# Nanobody substitutions against an AraC/XylS-type HTH protein

Target, an HTH araC/xylS-type domain-containing protein from Pseudomonadota (possibly one domain of it): MSRREFQRVRDYCYAHLGQPLSLQTLATLCGLSRFQFLRRFQQHTGMTPHAWLKRLRLEQACRLLSRPEYSVAQVAAEVGFYDQSHFSRAFRQAFAVAPSAW

Starting nanobody (VHH): QVQLVESGGGLVQVGGSLRLSCVVSGSISSILIIGWYRQAPGKRREMVADIGLLGVPQYAGSVKGRFTISRDNAKKTSYLQMNNVKPEDTGVYYCRLLLPRGYWGQGTQVTVSS

Structure prediction before any mutation:
């Protein structure tokens, strides 16, 4: 996977964090099949696209939680988690602190 | 325990360039998200840019296209490259850890002269 291809995927994911993102959509940005994309993405990043995207969503959550106008539930929705419970567990696993204590 | 020290501030002419550095020291195992904030006299402190481990930066709209944030994880350092500076860029620039949270630098003054 080239640096330009990776940057295209990264920028697309960041712009669409609050929406469902399919492996097929990301592969298409690179002109690859889903299997080619999965393999080359993992070779480039050391992570599956799923794990990588989850980390990106959680980093954006940290930024939003720094703002007083956002509740934990609103942040979970804004960064693309279906519910607050799943978000809070993932956040705690990643950062060792609950989103509410953030 | 953890200290953030900004450097590189000073006087710069309109349209000029300046590079700020923030070195993080002390008992910290990793810096996950680090950012730059600024405060002009009589104004609230505002976000300028931040960057996480995935290398995806975010910028305030007023600086996008002119400023570039980067990080060197080995040196525990963040850089803010300020290009094409404007009078409204004048202020005290602070670095901050967003993750782990609660750490701020002392600030470095940037003054843009006409």
């Amino acid at each position: 996977m080239s640096r330009r291809e990776f940057q295209r995927v990264r920028d697309y994911c960041y712009a669409h964090l609050g929406q469902p993102l399919s492996l097929q959509t990301l592969a298409t940005l690179c002109g690859l099949s889903r299997f080619q994309f999965l393999r080359r993405f993992q070779q480039h990043t050391g992570m599956t696209p799923h794990a990588w995207l989850k980390r990106l969503r959680l980093e954006q959550a940290c930024r939003l939680l720094s703002r007083p106008e956002y509740s934990v539930a609103q942040v979970a929705a804004e960064v693309g988690f279906y519910d607050q419970s799943h978000f809070s567990r993932a956040f705690r696993q990643a950062f060792a602190v609950a989103p509410s204590a953030w | 325990q953890v200290q953030l020290v900004e450097s590189g501030g000073g006087l710069v002419q309109v349209g000029g360039s300046l590079r700020l550095s923030c070195v993080v020291s002390g008992s910290i195992s990793s810096i996950l998200i680090i950012g730059w904030y600024r405060q002009a006299p009589g104004k609230r402190r505002e976000m300028v840019a931040d960057i996480g481990l995935l290398g995806v930066p975010q910028y305030a709209g007023s600086v996008k296209g002119r400023f570039t944030i980067s990080r060197d994880n080995a040196k525990k350092t963040s850089y803010l490259q300020m290009n094409n500076v404007k009078p409204e860029d004048t202020g005290v620039y602070y670095c901050r850890l967003l993750l782990p949270r609660g750490y701020w630098g002392q600030g470095t003054q940037v003054t843009v002269s006409s």

The site is mostly helical. Target Trp52, Arg55 and Leu56 meet the binder's CDR2, which also reaches Arg10, Tyr14, Glu59, Gln60 and Arg63. CDR1 and CDR3 cover target Cys62, Phe95 and Trp102. Numbering is sequential along each chain, not by an antibody scheme.

All structures and effects on binding here are computed predictions, not measurements.

## Leu54→Asp

According to the prediction, Leu54→Asp makes the binder far worse at holding the target. Binder Leu54 rests against target Trp52, Arg55 and Leu56, whereas the aspartate design has no reliable pose. Despite the nearby arginine, this patch probably needs a hydrocarbon side chain, and a carboxylate is costly to strip of water.

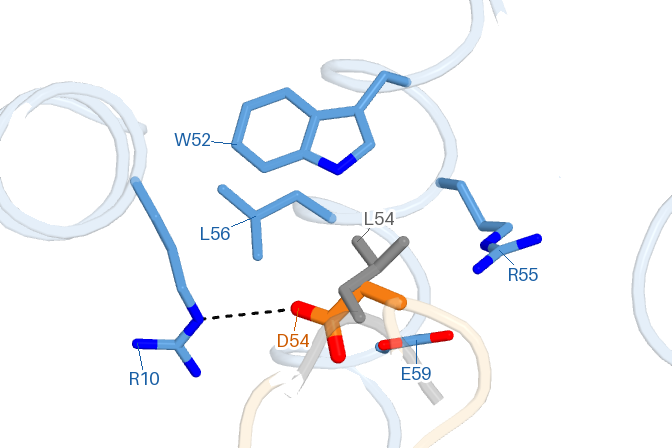
Leu54→Asp beside target Trp52, Arg55 and Leu56, with the old side chain gray, the new one orange and target residues blue. Dashes in these pictures mark polar contacts in a single prediction; the text goes by what most predictions agree on, which may be fewer bonds.

## Gly52→Tyr

Gly52→Tyr likely makes the nanobody a much looser binder than the starting design. The glycine only grazes target Glu59 and Arg63, and with tyrosine the complex cannot be modelled confidently. There may be too little room for a ring against this helix.

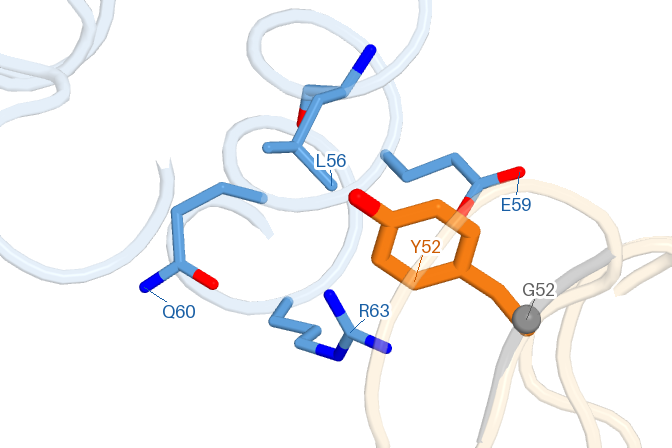
Gly52→Tyr, laid onto the earlier pose, near target Glu59 and Arg63.

## Leu54→Ile and Arg101→Val

Set against the starting design, the variant with Leu54→Ile and Arg101→Val has inferior predicted binding. Isoleucine keeps position 54 hydrophobic but branches nearer the backbone. Valine lacks the hydrogen-bonding side chain of binder Arg101, which lies against target Trp102 and bonds to its backbone. The new pose is uncertain, and either substitution could be responsible.

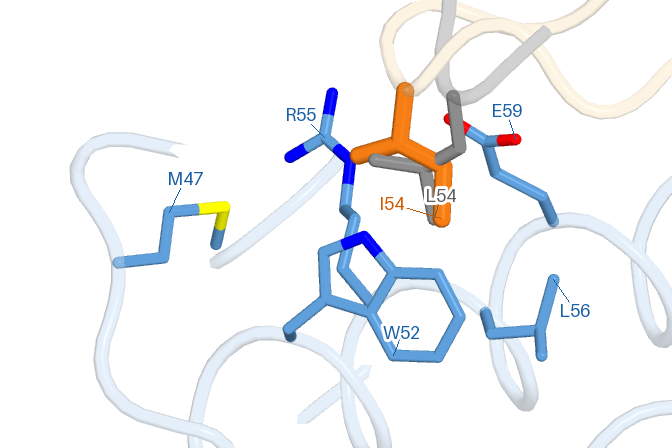
Leu54→Ile with target Trp52, Arg55 and Leu56.

## Ile51→Tyr

Ile51→Tyr is predicted to leave the nanobody a far weaker binder. Binder Ile51 hardly meets target Arg63, and the variant has no dependable pose, so contacts do not explain the loss. A larger residue might disturb how CDR2 sits on the nanobody's core.

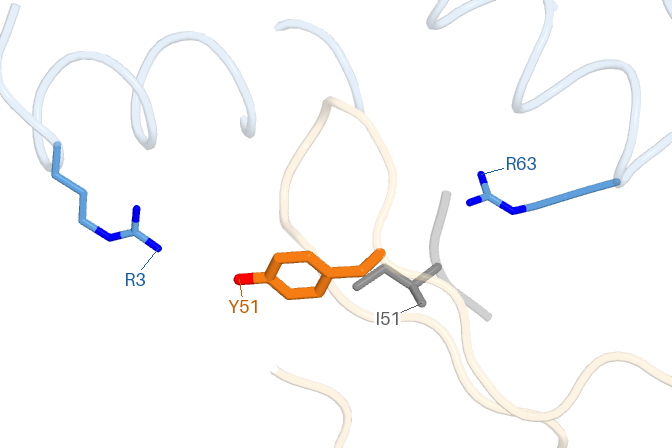
Ile51→Tyr with target Arg3 and Arg63.

## Leu54→Gly and Arg101→Tyr

With Leu54→Gly and Arg101→Tyr, predicted binding goes down sharply. Glycine removes the side chain that covers target Trp52, Arg55 and Leu56, while tyrosine replaces the arginine bonded to target Trp102. No convincing pose emerges. Lost hydrophobic packing is a plausible cause, though the two effects cannot be separated.

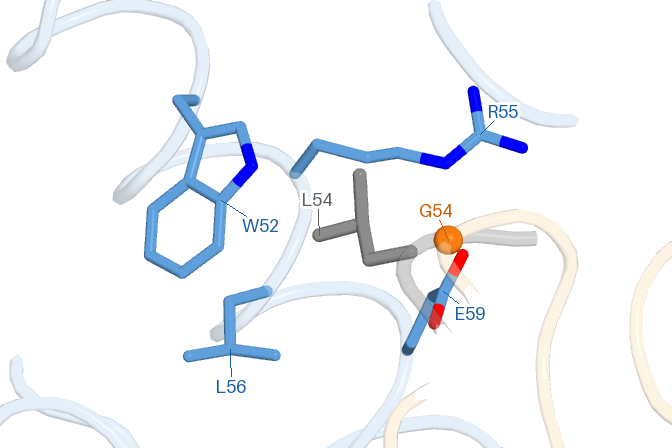
Leu54→Gly, overlaid on the earlier pose, with target Trp52, Arg55 and Leu56.

## Gly52→Asp and Arg96→Phe

The prediction has Gly52→Asp and Arg96→Phe making the binder much worse at holding the target. An aspartate at 52 would sit near target Glu59, where like charges could repel. Binder Arg96 only brushes target Ser66, and without a trustworthy pose the phenylalanine's part is unclear.

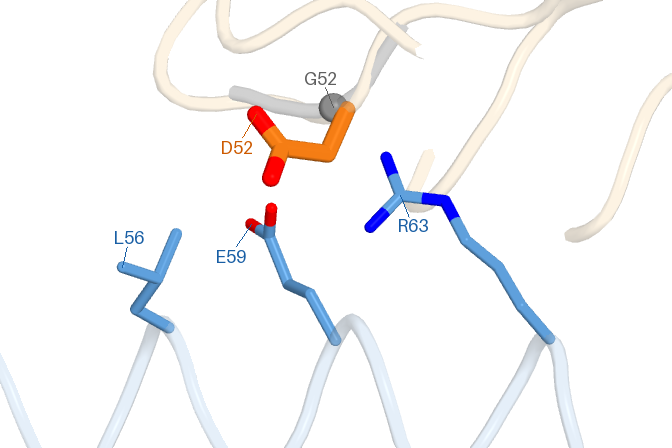
Gly52→Asp, placed on the earlier pose, near target Glu59 and Arg63.

## Gly52→Arg and Leu98→Gln

Gly52→Arg with Leu98→Gln likely gives a far looser binder than the starting design. Arginine could in principle pair with target Glu59 but may be too long for the space. Glutamine puts a polar group where binder Leu98 leans on target Arg63. The variant cannot be placed reliably, so both explanations are tentative.

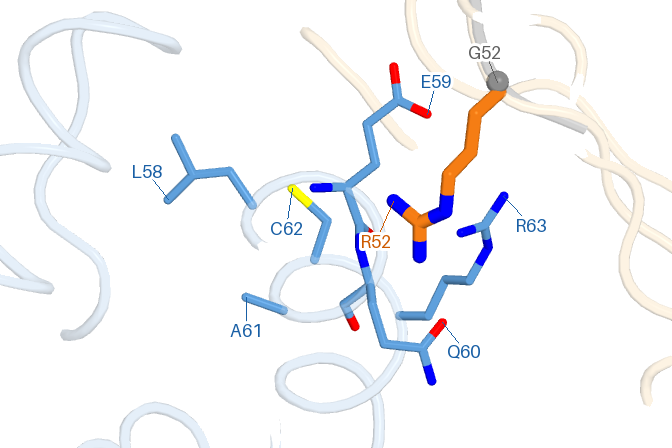
Gly52→Arg, laid onto the earlier pose, among target Glu59, Cys62 and Arg63.

## Asp50→Thr and Leu54→Ile

Compared with the starting design, the variant with Asp50→Thr and Leu54→Ile shows greatly inferior computed binding. Binder Asp50 forms a salt bridge with target Arg63 that neutral threonine cannot make, and the new pose is unresolved. Leu54→Ile costs less when paired with Arg101→Val, which suggests that the salt bridge matters.

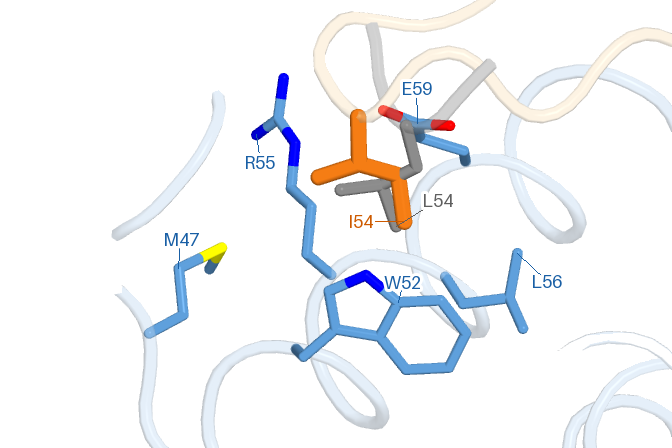
Leu54→Ile beside target Trp52, Arg55, Leu56 and Glu59.

## Gly52→Asn and Arg101→Leu

Gly52→Asn and Arg101→Leu are expected to leave a much weaker binder. Asparagine may fit poorly beside target Glu59 and Arg63, and a leucine side chain cannot hydrogen-bond to the backbone of target Trp102. There is no dependable pose to show which matters more.

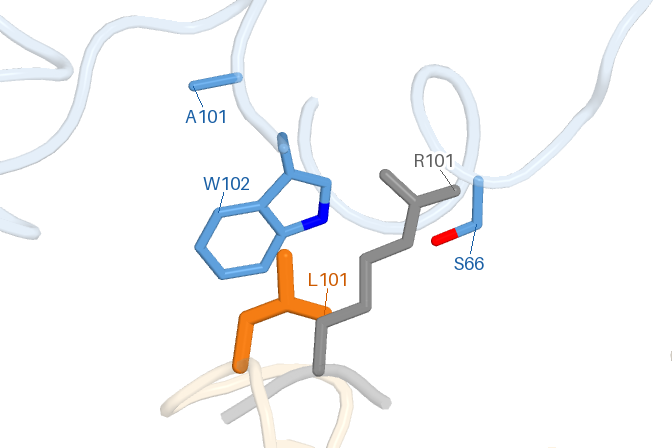
Arg101→Leu with target Ser66, Ala101 and Trp102.

## Leu53→Lys

With Leu53→Lys, predicted binding goes up, and this becomes the best design so far. Both residues make a backbone hydrogen bond to target Glu59, so the contacts do not explain the gain. A polar side chain may suit a position where leucine finds little to pack against.

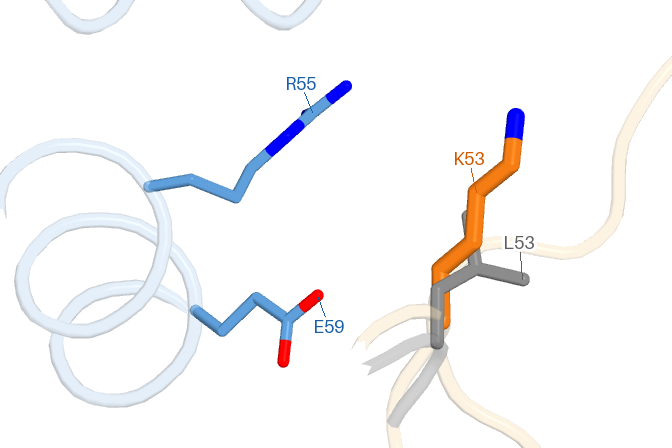
Leu53→Lys with target Arg55 and Glu59.

## Leu32→Val and Gln58→Glu

According to the prediction, adding Leu32→Val and Gln58→Glu makes the binder better at holding the target. Binder Val32 keeps leucine's contact with target Phe95 and also meets Trp102. Binder Glu58 retains glutamine's hydrogen bond to target Tyr14 and its packing against Arg63, and adds packing against Tyr14 and a salt bridge to Arg67. An acid of nearly the same shape plausibly suits this basic patch, though neither substitution is tested alone.

Elsewhere, binder Gly55 gains a backbone hydrogen bond to target Arg10, and binder Ile33 stops packing against target Glu59. Both substitutions are carried forward with Lys53.

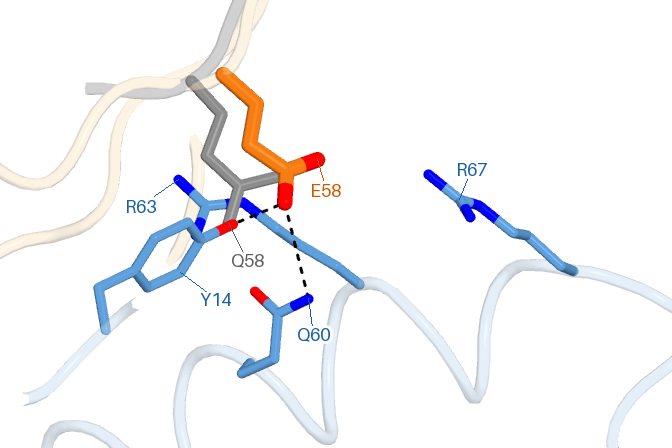
Gln58→Glu with target Tyr14, Gln60, Arg63 and Arg67.

## Leu54→Asn and Leu99→Tyr

Leu54→Asn and Leu99→Tyr likely make a much looser binder than the best design so far. Asparagine brings a polar amide to the patch around target Trp52 and Leu56, and tyrosine adds bulk where binder Leu99 rests on target Trp102. The pose is uncertain, but the loss fits a preference for leucine at 54.

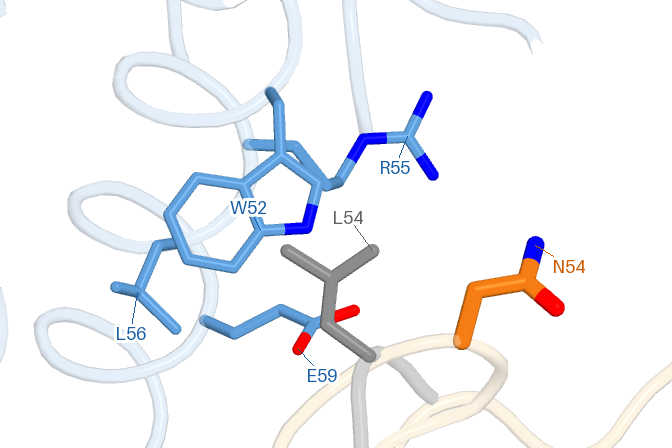
Leu54→Asn with target Trp52, Arg55 and Leu56.

## Gly52→Thr and Lys53→Asn

Set against the best design so far, the variant with Gly52→Thr and Lys53→Asn has superior predicted binding. Where glycine scarcely reaches target Glu59, threonine packs against it and forms a hydrogen bond. Its compact shape and hydroxyl may suit a space that tyrosine, aspartate, arginine and asparagine apparently do not. Binder Asn53 keeps the backbone bond to Glu59 and removes a positive charge close to target Arg55. Either change could supply the gain.

Binder Val32 and Ile33 gain packing against target Glu59 and Cys62 respectively, and binder Asp50 gains a backbone hydrogen bond to target Arg63. Binder Val56 and Leu98 lose their respective packing against target Leu56 and Arg63. Both substitutions are kept, alongside Val32 and Glu58.

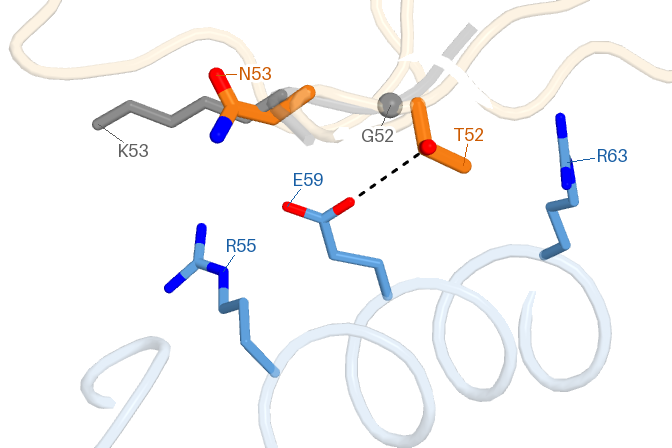
Gly52→Thr and Lys53→Asn with target Arg55, Glu59 and Arg63.

## Ile33→Tyr and Pro100→Val

Ile33→Tyr and Pro100→Val are predicted to leave a far weaker binder. Binder Ile33 fits against target Cys62 and Arg63, and binder Pro100 against target Trp102. Tyrosine may crowd the helix, and losing proline may loosen CDR3, but the variant has no reliable pose to support either idea.

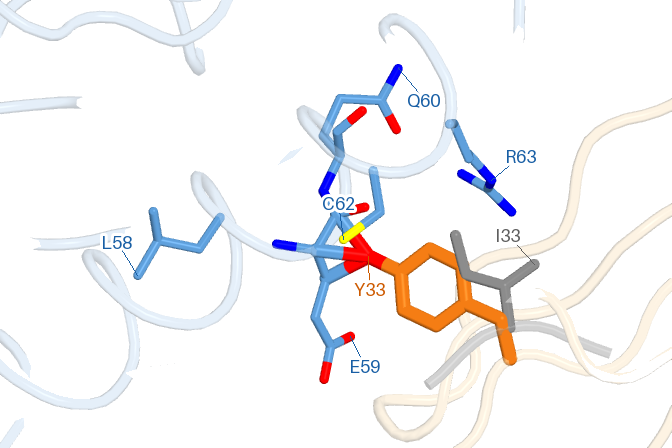
Ile33→Tyr with target Glu59, Cys62 and Arg63.

## Asn53→Gly and Gly55→Ser

With Asn53→Gly and Gly55→Ser, computed binding drops steeply. Both positions keep their backbone hydrogen bonds, to target Glu59 and Arg10 respectively. However, binder Val32 loses packing against target Glu59 and Phe95, as does binder Glu58 against target Tyr14, while binder Ile31 picks up target Arg55 and Phe95. Moving the flexible glycine may reshape CDR2 and shift how the binder sits.

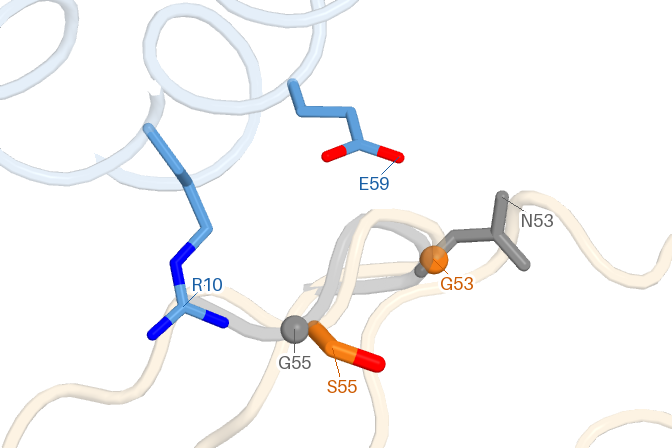
Asn53→Gly and Gly55→Ser with target Arg10 and Glu59.

## Asn53→Leu

By the prediction, Asn53→Leu makes the binder worse at holding the target. The restored leucine loses the backbone hydrogen bond to target Glu59 and only skims that residue and Arg55. Leucine now trails both lysine and asparagine in single substitutions, which suggests a polar preference here.

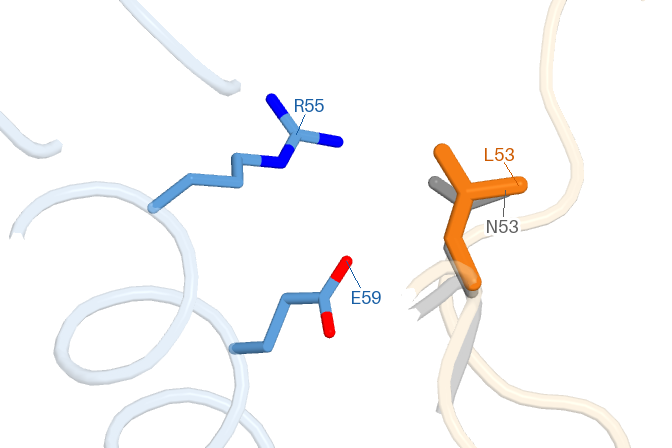
Asn53→Leu with target Arg55 and Glu59.

## Asn53→Ser and Pro57→Thr

Asn53→Ser with Pro57→Thr likely gives a far looser binder than the best design so far. Serine still hydrogen-bonds to target Glu59, and threonine, like proline, hardly contacts target Arg63. Binder Val56 regains target Leu56, but binder Ile33 loses its packing against target Cys62, and binder Asp50 its backbone bond to Arg63. Proline may help hold CDR2 in shape, or polarity alone may not suffice at 53.

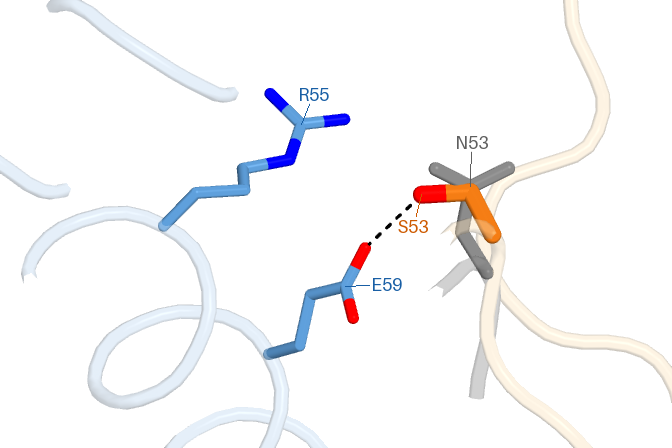
Asn53→Ser with target Arg55 and Glu59.

## Ile33→Asp and Leu54→Tyr

Against the best design so far, the variant with Ile33→Asp and Leu54→Tyr shows greatly inferior modelled binding. Aspartate puts a charge where isoleucine packs against target Cys62 and Arg63, and tyrosine may be too large for leucine's place by target Trp52 and Leu56. No credible pose is found.

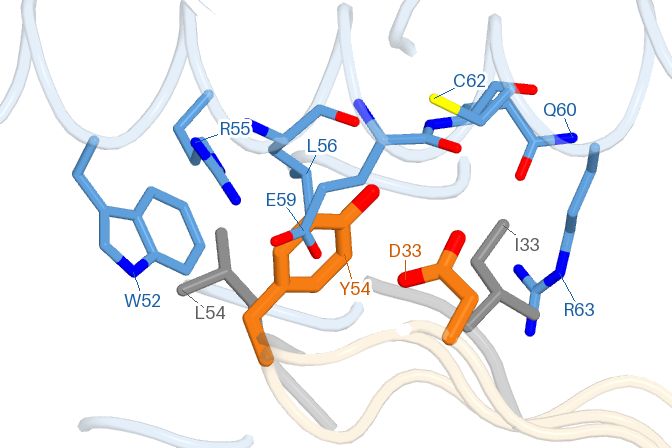
Ile33→Asp and Leu54→Tyr, overlaid on the earlier pose, with target Trp52, Leu56, Cys62 and Arg63.

## Ile51→Phe and Leu98→Arg

Ile51→Phe and Leu98→Arg are expected to leave a much weaker binder. Contacts say little, since binder Ile51 only grazes target Arg63, binder Leu98 only grazes target Ser66 and Trp102, and the new pose is uncertain. A ring at 51 may again disturb CDR2, and the added arginine could repel Arg63.

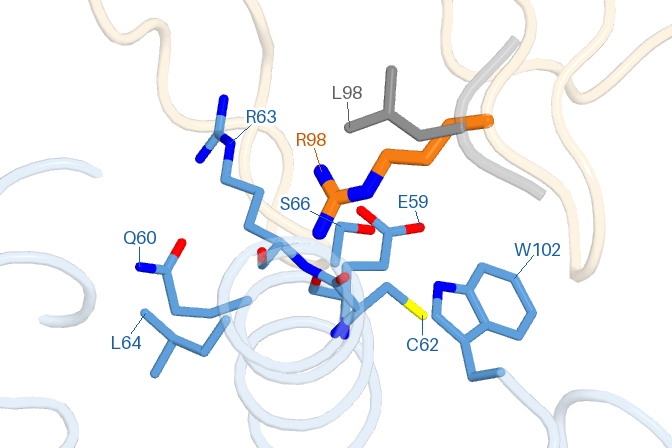
Leu98→Arg, placed on the earlier pose, near target Arg63, Ser66 and Trp102.

## Leu32→Val, Gly52→Thr, Leu53→Asn and Gln58→Glu together

The best design overall carries these four substitutions. It is predicted to bind far better than the start, with a confidently modelled interface.

Final nanobody: QVQLVESGGGLVQVGGSLRLSCVVSGSISSIVIIGWYRQAPGKRREMVADITNLGVPEYAGSVKGRFTISRDNAKKTSYLQMNNVKPEDTGVYYCRLLLPRGYWGQGTQVTVSS

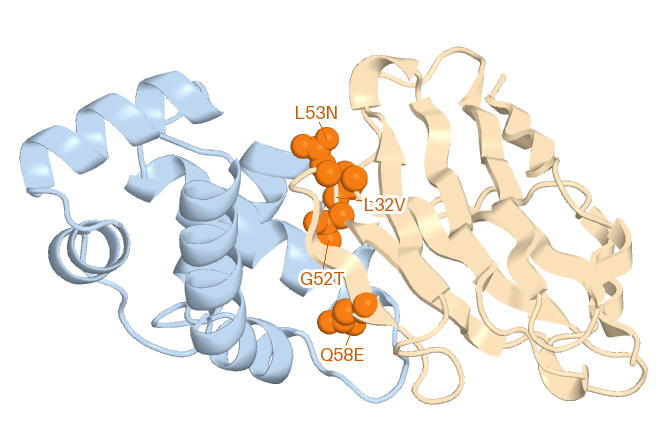
The whole final complex, with the target pale blue, the binder pale orange and side chains that differ from the start as orange spheres.

The predictions favor an interface carried by CDR2. Binder Leu54 covers target Trp52, Arg55 and Leu56. Acids at binder positions 50 and 58 pair with target Arg63, and Glu58 also engages target Arg67, Tyr14 and Gln60. Compact, polar Thr52 and Asn53 on the binder hydrogen-bond to target Glu59, while binder Gly55 and Val56 meet target Arg10. Modest nonpolar side chains complete the site: binder Val32 and Ile33 around target Cys62 and Phe95, and binder Leu99 and Pro100 on target Trp102.

The predictions disfavor replacing binder Leu54, even with isoleucine, as well as aromatic rings at 51, large or acidic residues at 52, and leucine at 53. Designs that alter binder Ile33, Asp50, Gly55, Pro57 or CDR3 also fare worse. Most of these substitutions come in pairs, so their individual costs remain uncertain.